Side-chain swaps in a minibinder against a Nudix hydrolase domain-containing protein

The target, a Nudix hydrolase domain-containing protein, is modelled with this sequence: MADEGGYRNPALAVDAVSVREGPRGLQVLLITRGFPPYEGRLAFPGGFVERGEDPETAVLRELSEETGIEGSNPELFAVRGDPNRDPRKHIVSIFYRVRVDADAIPEAGDDARDAEWIDLEGLVAEQLAGDHYSIIEELRK

The starting design is a minibinder of 67 residues: FTAEELRELLPFMSEEYLEILIDYVENPGSPELKKRVKRILKFYEEAGDDEDDMIAIEIMRELLEQN

Computed backbone of the complex, before any changes:
């Protein structure tokens, strides 16, 4: 793929945005990052789209890998593509709204420190990795 | 590789990742640091697409083989 005559494209990531009604209002499914950058911060479950893989397939795979939850019906929610959003490389992320069962119980995967349903109200920017708080802001609208 | 050599060879790498590689070179018997280097290698194998990324991959593979 990387040759002298080819295009130098950003990496492509996908992230799952899953929401449910909890006892005190809406909850969002988040993981705690277990490795830099933003180690210890909350993030939407996600990862890289593999070569030959449809992004909608990728987001369901990554959700399952990071949380153990099987999602469905991915729908485009947002795109974040600022060249400096990730300190490692130019990474464009597609955020998909993903339906999950309201009683699903997440279990953190190998790459995440934790996975949990978190009340949408009360989240602040300092808790989220990178630009993921901007997605929280979109959910509040 | 020394810390200085890593900085010269990998100027494109994020400082946070580079410091992990430097820590590993300075403490090559640490299994924890070896795991962290492997995680960085995995990132480049998944997201890397250019010649700089291939340089990083080759260096990290060599570091991991030497220890």
């Amino acid at each position: 793929m990387a040759d002298e005559g080819g295009y130098r494209n950003p990496a492509l990531a996908v992230d799952a945005v899953s929401v449910r009604e909890g006892p005190r209002g809406l909850q969002v499914l988040l993981i705690t990052r277990g490795f830099p950058p933003y180690e210890g911060r909350l993030a939407f479950p996600g990862g890289f789209v593999e070569r030959g893989e449809d992004p909608e397939t990728a987001v369901l795979r990554e959700l399952s890998e990071e949380t153990g939850i099987e999602g469905s019906n991915p729908e485009l929610f947002a795109v974040r593509g600022d060249p400096n959003r990730d300190p490692r490389k130019h990474i464009v992320s597609i955020f998909y709204r993903v339906r999950v069962d309201a009683d699903a119980i997440p279990e953190a995967g190998d790459d995440a420190r934790d996975a949990e349903w978190i009340d949408l109200e009360g989240l602040v920017a300092e808790q989220l990795a990178g630009d993921h708080y901007s997605i929280i802001e979109e959910l509040r609208k | 590789f020394t810390a200085e050599e890593l900085r010269e060879l990998l100027p494109f790498m994020s400082e946070e990742y580079l410091e992990i590689l430097i820590d590993y070179v300075e403490n090559p018997g640490s299994p924890e640091l070896k795991k962290r280097v492997k995680r960085i290698l995995k990132f480049y194998e998944e997201a890397g697409d250019d010649e700089d990324d291939m340089i990083a991959i080759e260096i990290m593979r060599e570091l991991l083989e030497q220890n």

The site consists mostly of target loops. Phe35, Pro36 and Pro37 form one nonpolar patch, and the strand residues Ala11, Phe48 and Ile91 offer further nonpolar surface. Another loop carries Pro87 and the positively charged Arg88 and Lys89, while Arg8, Glu39 and Asp111 add more charges. The binder meets this surface mainly with its second and third helices.

Each round applies one or more swaps to the parent, the best design so far, and compares the two. All structures and binding effects here are computed predictions, not laboratory measurements.

Round 1 tries D53W in the binder's fourth helix, where Asp53 forms a salt bridge with target Lys89. The variant ranks worse. Tryptophan only grazes Lys89, and although binder Ala47 now reaches that lysine, this probably does not repay the lost charge pair.

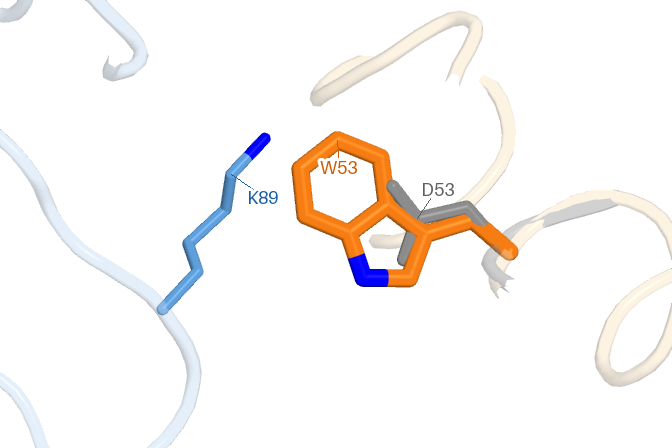
D53W beside target Lys89, with the old side chain in gray, the new one in orange and target residues in blue. Throughout, dashed lines are the polar contacts of just the one model drawn; some don't hold up in repeat predictions, and the text doesn't count them.

Round 2 makes R39H in the third helix, where binder Arg39 lies against target Phe35 and Asp111. Predicted binding is improved, and this design becomes the parent. His39 touches only Phe35. Binder Ile20 gains contact with target Pro36, while binder Tyr17 and Ile40 leave Phe35. A compact ring may suit that aromatic neighbour better than a long, charged chain.

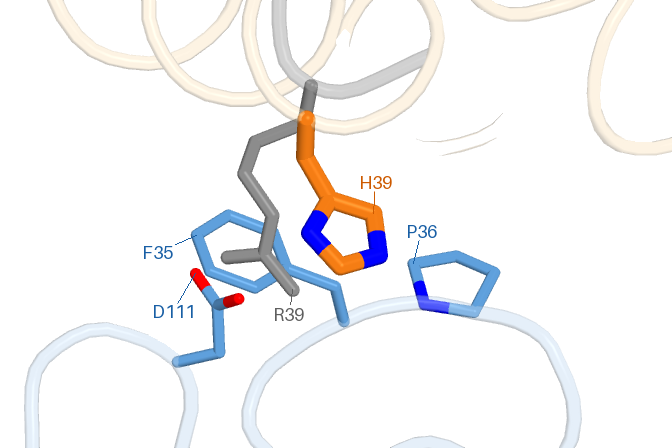
R39H with target Phe35, Pro36 and Asp111.

Round 3 tests F43K+D49N. Binder Phe43 nestles among target Phe48, Arg88, Lys89 and Ile91, and binder Asp49 pairs with Lys89. The design scores far below the parent. It cannot be placed reliably on the target, so its contacts are unknown, and either swap could be responsible.

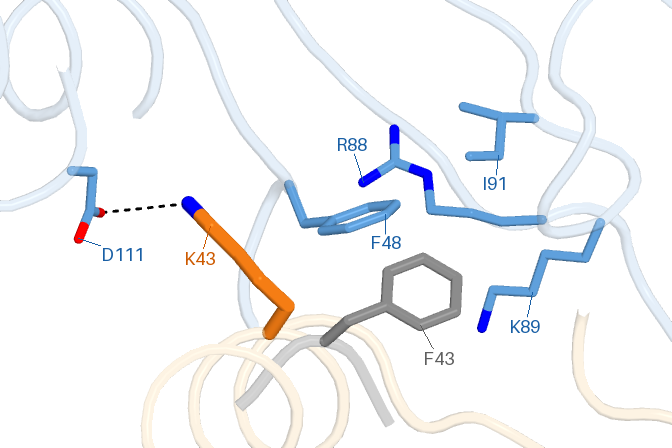
F43K with target Phe48, Arg88, Lys89 and Ile91.

In round 4, H39R+I59V changes binder His39, which rests on target Phe35, and binder Ile59, which has no lasting target contact. Predicted binding is reduced. Arginine still touches Phe35, but binder Ile20 and Asp49 lose target Pro36 and Lys89, respectively. Undoing round 2 is the likely cause, though I59V may contribute.

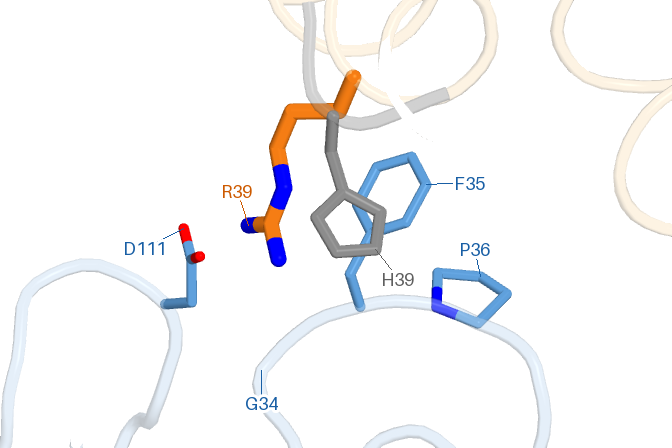
H39R with target Gly34, Phe35, Pro36 and Asp111.

Round 5 applies K35W to a binder lysine that just brushes target Phe35. The variant is predicted to bind worse. Tryptophan settles against Phe35, as do binder Tyr17 and Ile40, but binder Ile20 leaves target Pro36. The bulky ring may shift the binder into a less favorable position despite the added contacts.

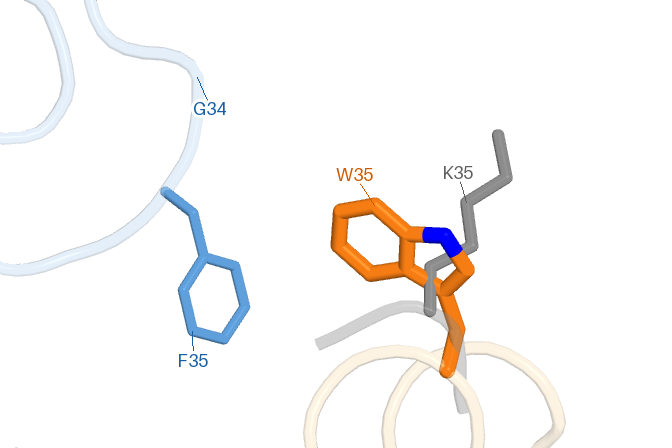
K35W with target Gly34 and Phe35.

Round 6 introduces S14F+A47V. Binder Ser14, in a loop, only skims target Pro87 and Arg88, while Ala47 in the third helix touches target Phe48. The pair scores above the parent and is carried forward with R39H. Phe14 lies against target Pro37, Pro87 and Arg88, and Val47 reaches target Ala11 as well as Phe48. Binder Tyr17 gives up Pro37, and binder Phe43 gives up target Ile91. Fuller nonpolar packing plausibly explains the gain, but neither swap can be credited alone.

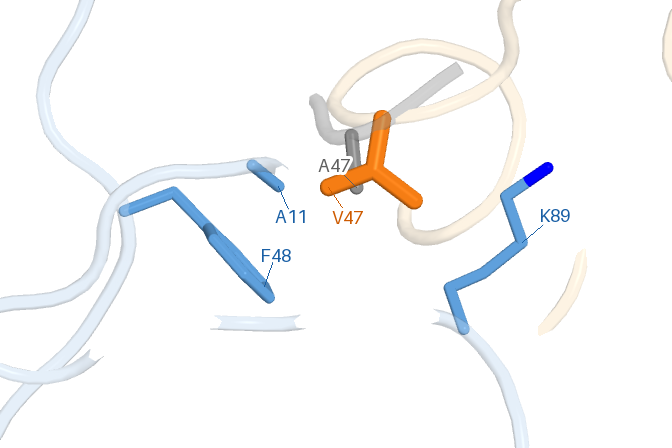
A47V with target Ala11, Phe48 and Lys89.

Round 7 tries K35R, at a binder lysine that now leans on target Phe35. Predicted binding is essentially unchanged, and the parent stays. Arginine finds no steady partner and binder Ile20 loses target Pro36, which suggests that neither contact is decisive.

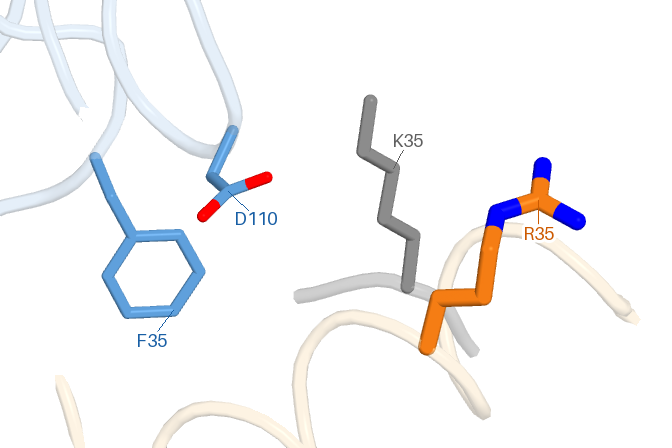
K35R with target Phe35 and Asp110.

Round 8 makes Y17R+D49N. Tyr17, in the binder's second helix, packs against target Pro36 and Arg88 and hydrogen bonds to Arg88 and the backbone of Pro36. Binder Asp49 pairs with target Lys89. The design ranks far worse, and no trustworthy bound arrangement emerges. Arginine could be repelled by Arg88, but this round does not separate the two swaps.

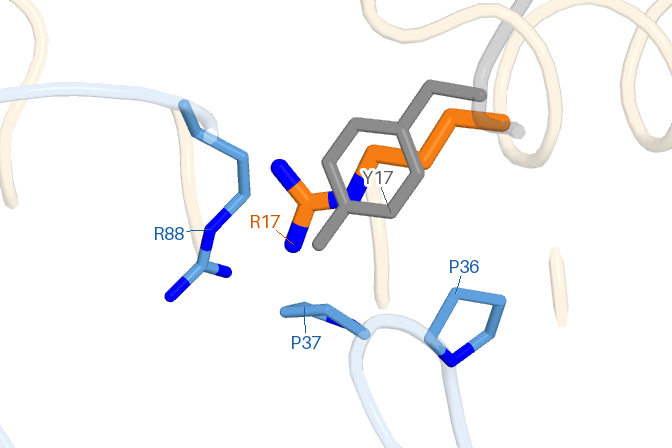
Y17R with target Pro36, Pro37 and Arg88.

Round 9 tests Y17I, replacing the same tyrosine between target Pro36 and Arg88. Predicted binding is greatly reduced. Isoleucine touches only Arg88 and makes neither hydrogen bond. Binder Phe14 loses Arg88, binder Asp50 loses its salt bridge to target Arg8, and binder Glu16 nears the like-charged target Glu39. A new hydrogen bond from binder Arg36 to the backbone of target Gly34 does not compensate. The position seems to need tyrosine's reach and hydroxyl, beyond simple hydrophobicity.

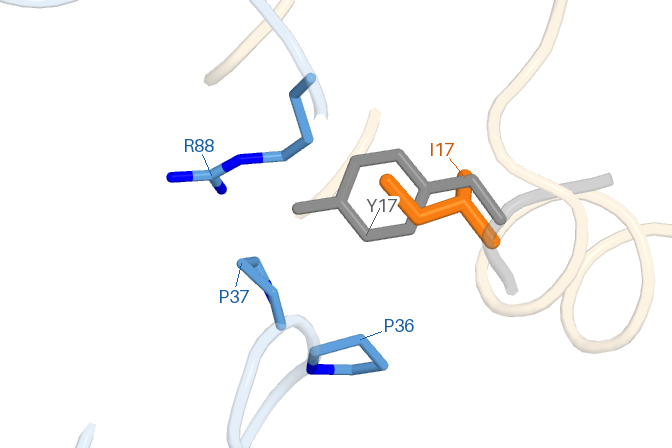
Y17I with target Pro36, Pro37 and Arg88.

Round 10 applies E16V+F43D. Binder Glu16 touches target Pro36, and binder Phe43 sits against target Phe48, Arg88 and Lys89. The result scores far below the parent. Val16 keeps Pro36, and Asp43 touches Phe48 and forms a salt bridge with Arg88. However, binder Ile20 loses Pro36, binder Asp49 loses Lys89, and binder Glu46 approaches another acid, target Glu50. Removing the ring is a likely cost, though E16V may share the blame.

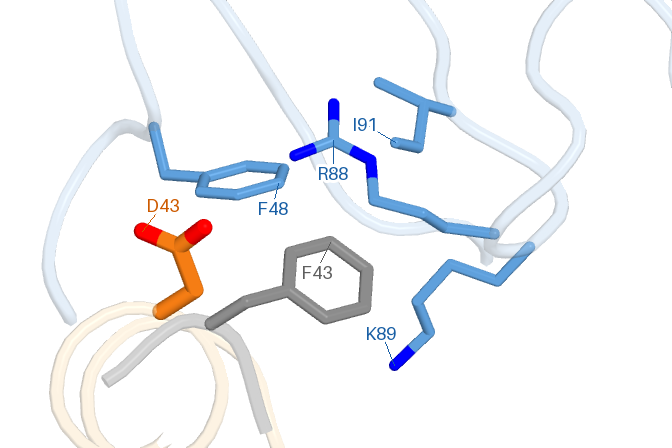
F43D with target Phe48, Arg88, Lys89 and Ile91.

In round 11, H39I+F43E replaces the binder histidine on target Phe35 and the phenylalanine on target Phe48, Arg88 and Lys89. The variant ranks worse. Ile39 keeps Phe35, while Glu43 contacts Phe48 and pairs with Arg88. Binder Phe14 gains target Pro36, but binder Tyr17 loses its hydrogen bond there. Again binder Asp49 loses Lys89 and binder Glu46 nears target Glu50. These disturbances appear to outweigh the new salt bridge.

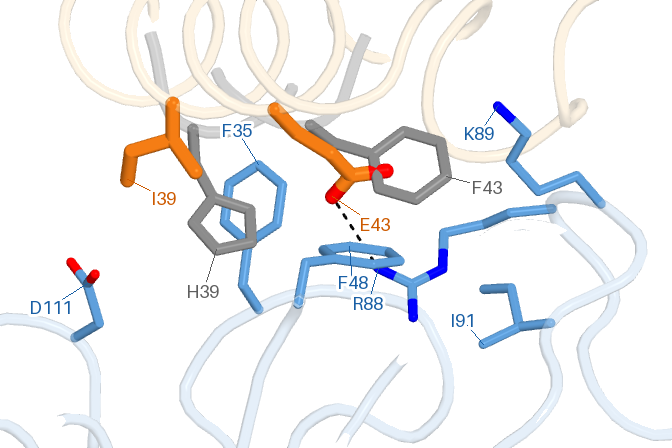
H39I+F43E with target Phe35, Phe48, Arg88 and Lys89.

Round 12 tries F43L+D53L, changing that same phenylalanine and the binder aspartate paired with target Lys89. It is predicted to bind far worse. Leu43 retains only target Phe48, Leu53 hardly reaches Lys89, and binder Asp49 parts from it too. Binder Ile20 leaves target Pro36, and binder Glu46 sits near target Glu50. Reduced packing and the loss of both salt bridges to Lys89 probably add up.

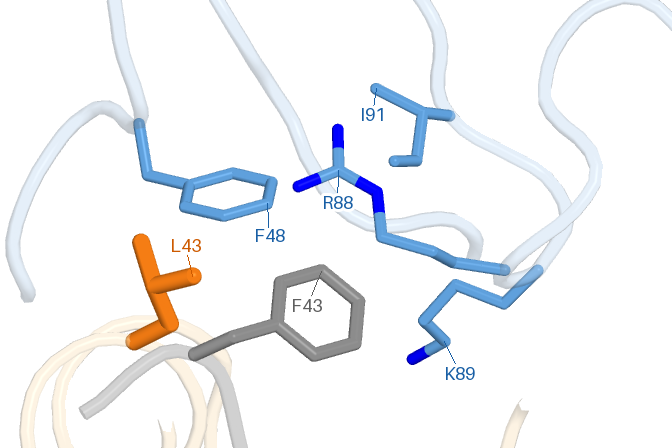
F43L with target Phe48, Arg88, Lys89 and Ile91.

Round 13 makes Y17R alone, at the binder tyrosine hydrogen bonded to target Pro36 and Arg88. Predicted binding is sharply reduced, with no dependable placement on the target. This swap is therefore enough for a drop like that in round 8, perhaps because it removes the tyrosine's interactions and brings positive charge toward Arg88.

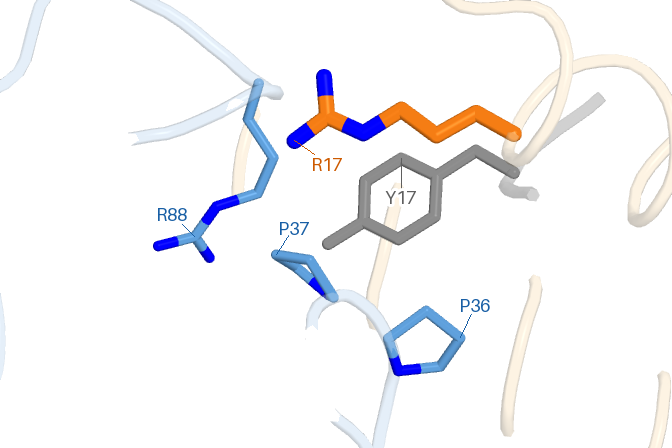
Y17R beside target Pro36, Pro37 and Arg88.

Round 14 tests F14V+D53S. Binder Phe14 covers target Pro37, Pro87 and Arg88, and binder Asp53 pairs with target Lys89. The design scores below the parent. Val14 keeps Pro87 and Arg88, leaving Pro37 to binder Tyr17. Ser53 scarcely meets Lys89, which also trades binder Asp49 for Asp50. Both the smaller nonpolar group and the missing charge could matter.

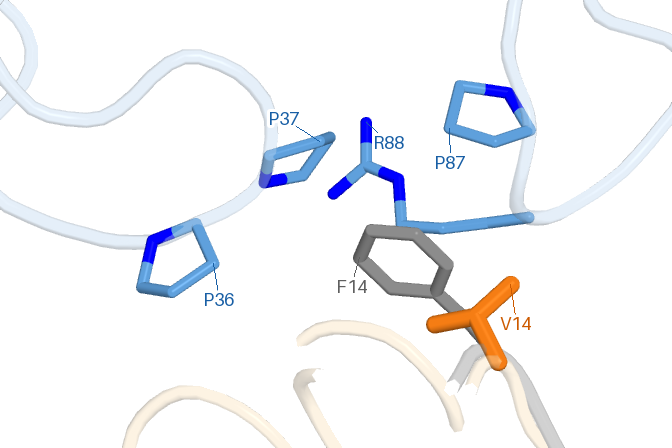
F14V with target Pro36, Pro37, Pro87 and Arg88.

Round 15 applies F14R to the binder ring lying on target Pro37, Pro87 and Arg88. It ranks far worse. Arginine still touches Pro87 and Arg88, so the contacts alone do not explain so large a drop. Repulsion from Arg88 is a plausible reason.

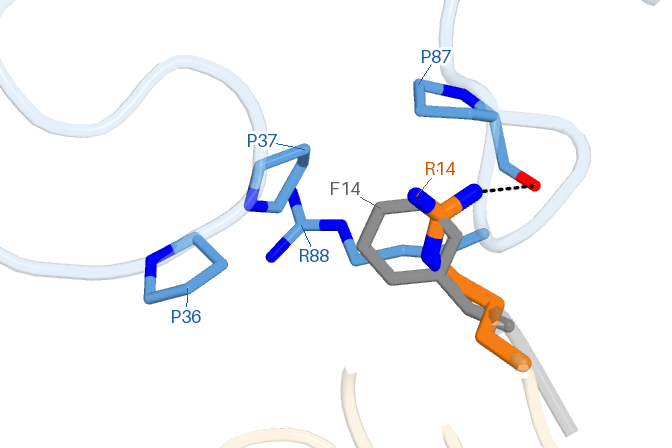
F14R with target Pro36, Pro37, Pro87 and Arg88.

Round 16 introduces F43E by itself, where the binder's ring meets target Phe48, Arg88 and Lys89. Predicted binding is reduced. As in round 11, glutamate touches Phe48 and pairs with Arg88, while binder Asp49 loses Lys89 and binder Glu46 approaches target Glu50. A salt bridge seems a poor exchange for aromatic packing here.

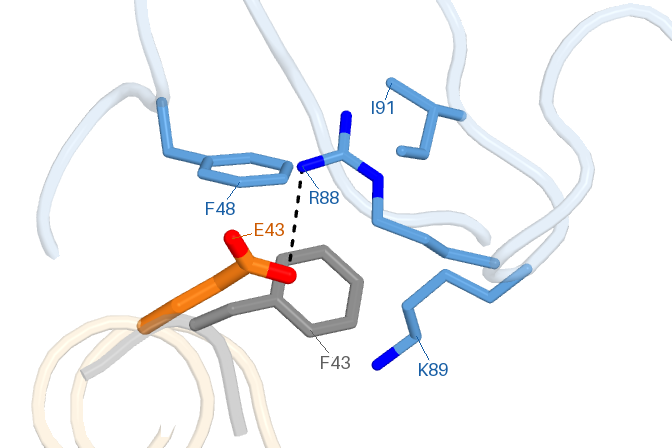
F43E with target Phe48, Arg88, Lys89 and Ile91.

Round 17 tries F14I, again at the binder ring on target Pro37, Pro87 and Arg88. The variant ranks about level with the parent, which is retained. Isoleucine keeps Pro87 and Arg88, and binder Asp50 gains a salt bridge with target Lys89. A sizeable nonpolar side chain apparently suffices, even without touching Pro37.

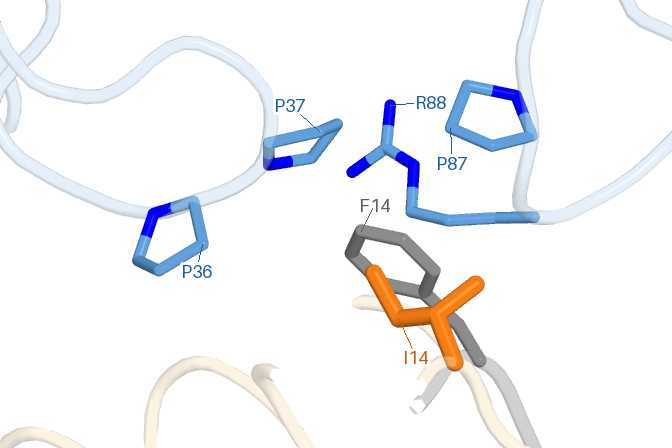
F14I with target Pro36, Pro37, Pro87 and Arg88.

Round 18 makes Y17R+D50F. Binder Tyr17 hydrogen bonds to target Pro36 and Arg88, and Asp50, in a binder loop, pairs with target Arg8. The design scores far below the parent, and its bound position is uncertain. Because Y17R alone does similar damage, the effect of D50F cannot be judged.

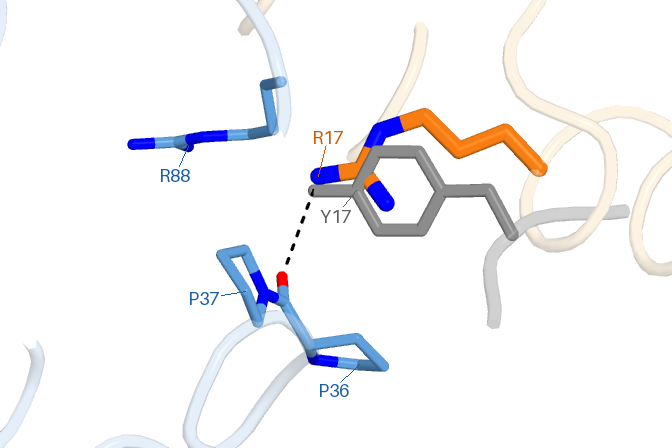
Y17R near target Pro36, Pro37 and Arg88.

The best design is the one from round 6, carrying S14F+R39H+A47V. Its interface is modelled with confidence, and it is predicted to bind far better than the start. Its sequence is: FTAEELRELLPFMFEEYLEILIDYVENPGSPELKKRVKHILKFYEEVGDDEDDMIAIEIMRELLEQN

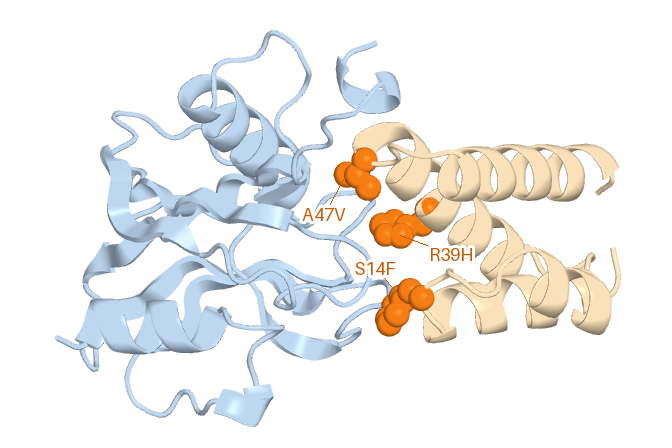
The final complex, with the target in pale blue, the binder in pale orange and the side chains changed by S14F+R39H+A47V as orange spheres.

The predictions favor a binder built around two aromatic residues. Tyr17 supplies packing and hydrogen bonds to target Pro36 and Arg88, and Phe43 lies against target Phe48, Arg88 and Lys89. Around them, binder position 14 suits a sizeable nonpolar group, phenylalanine or isoleucine, on target Pro87 and Arg88. Position 39 prefers histidine to arginine beside target Phe35. Valine at 47 fits against target Ala11 and Phe48, though its benefit is seen only together with S14F.

The models also favor keeping the binder's acids opposite the target's bases: Asp53 with Lys89 and, on less direct evidence, Asp49 with Lys89 and Asp50 with Arg8. They disfavor arginine at binder positions 14 and 17, isoleucine at 17, an acid at 43 even when it gains a salt bridge, and tryptophan at 35 or 53.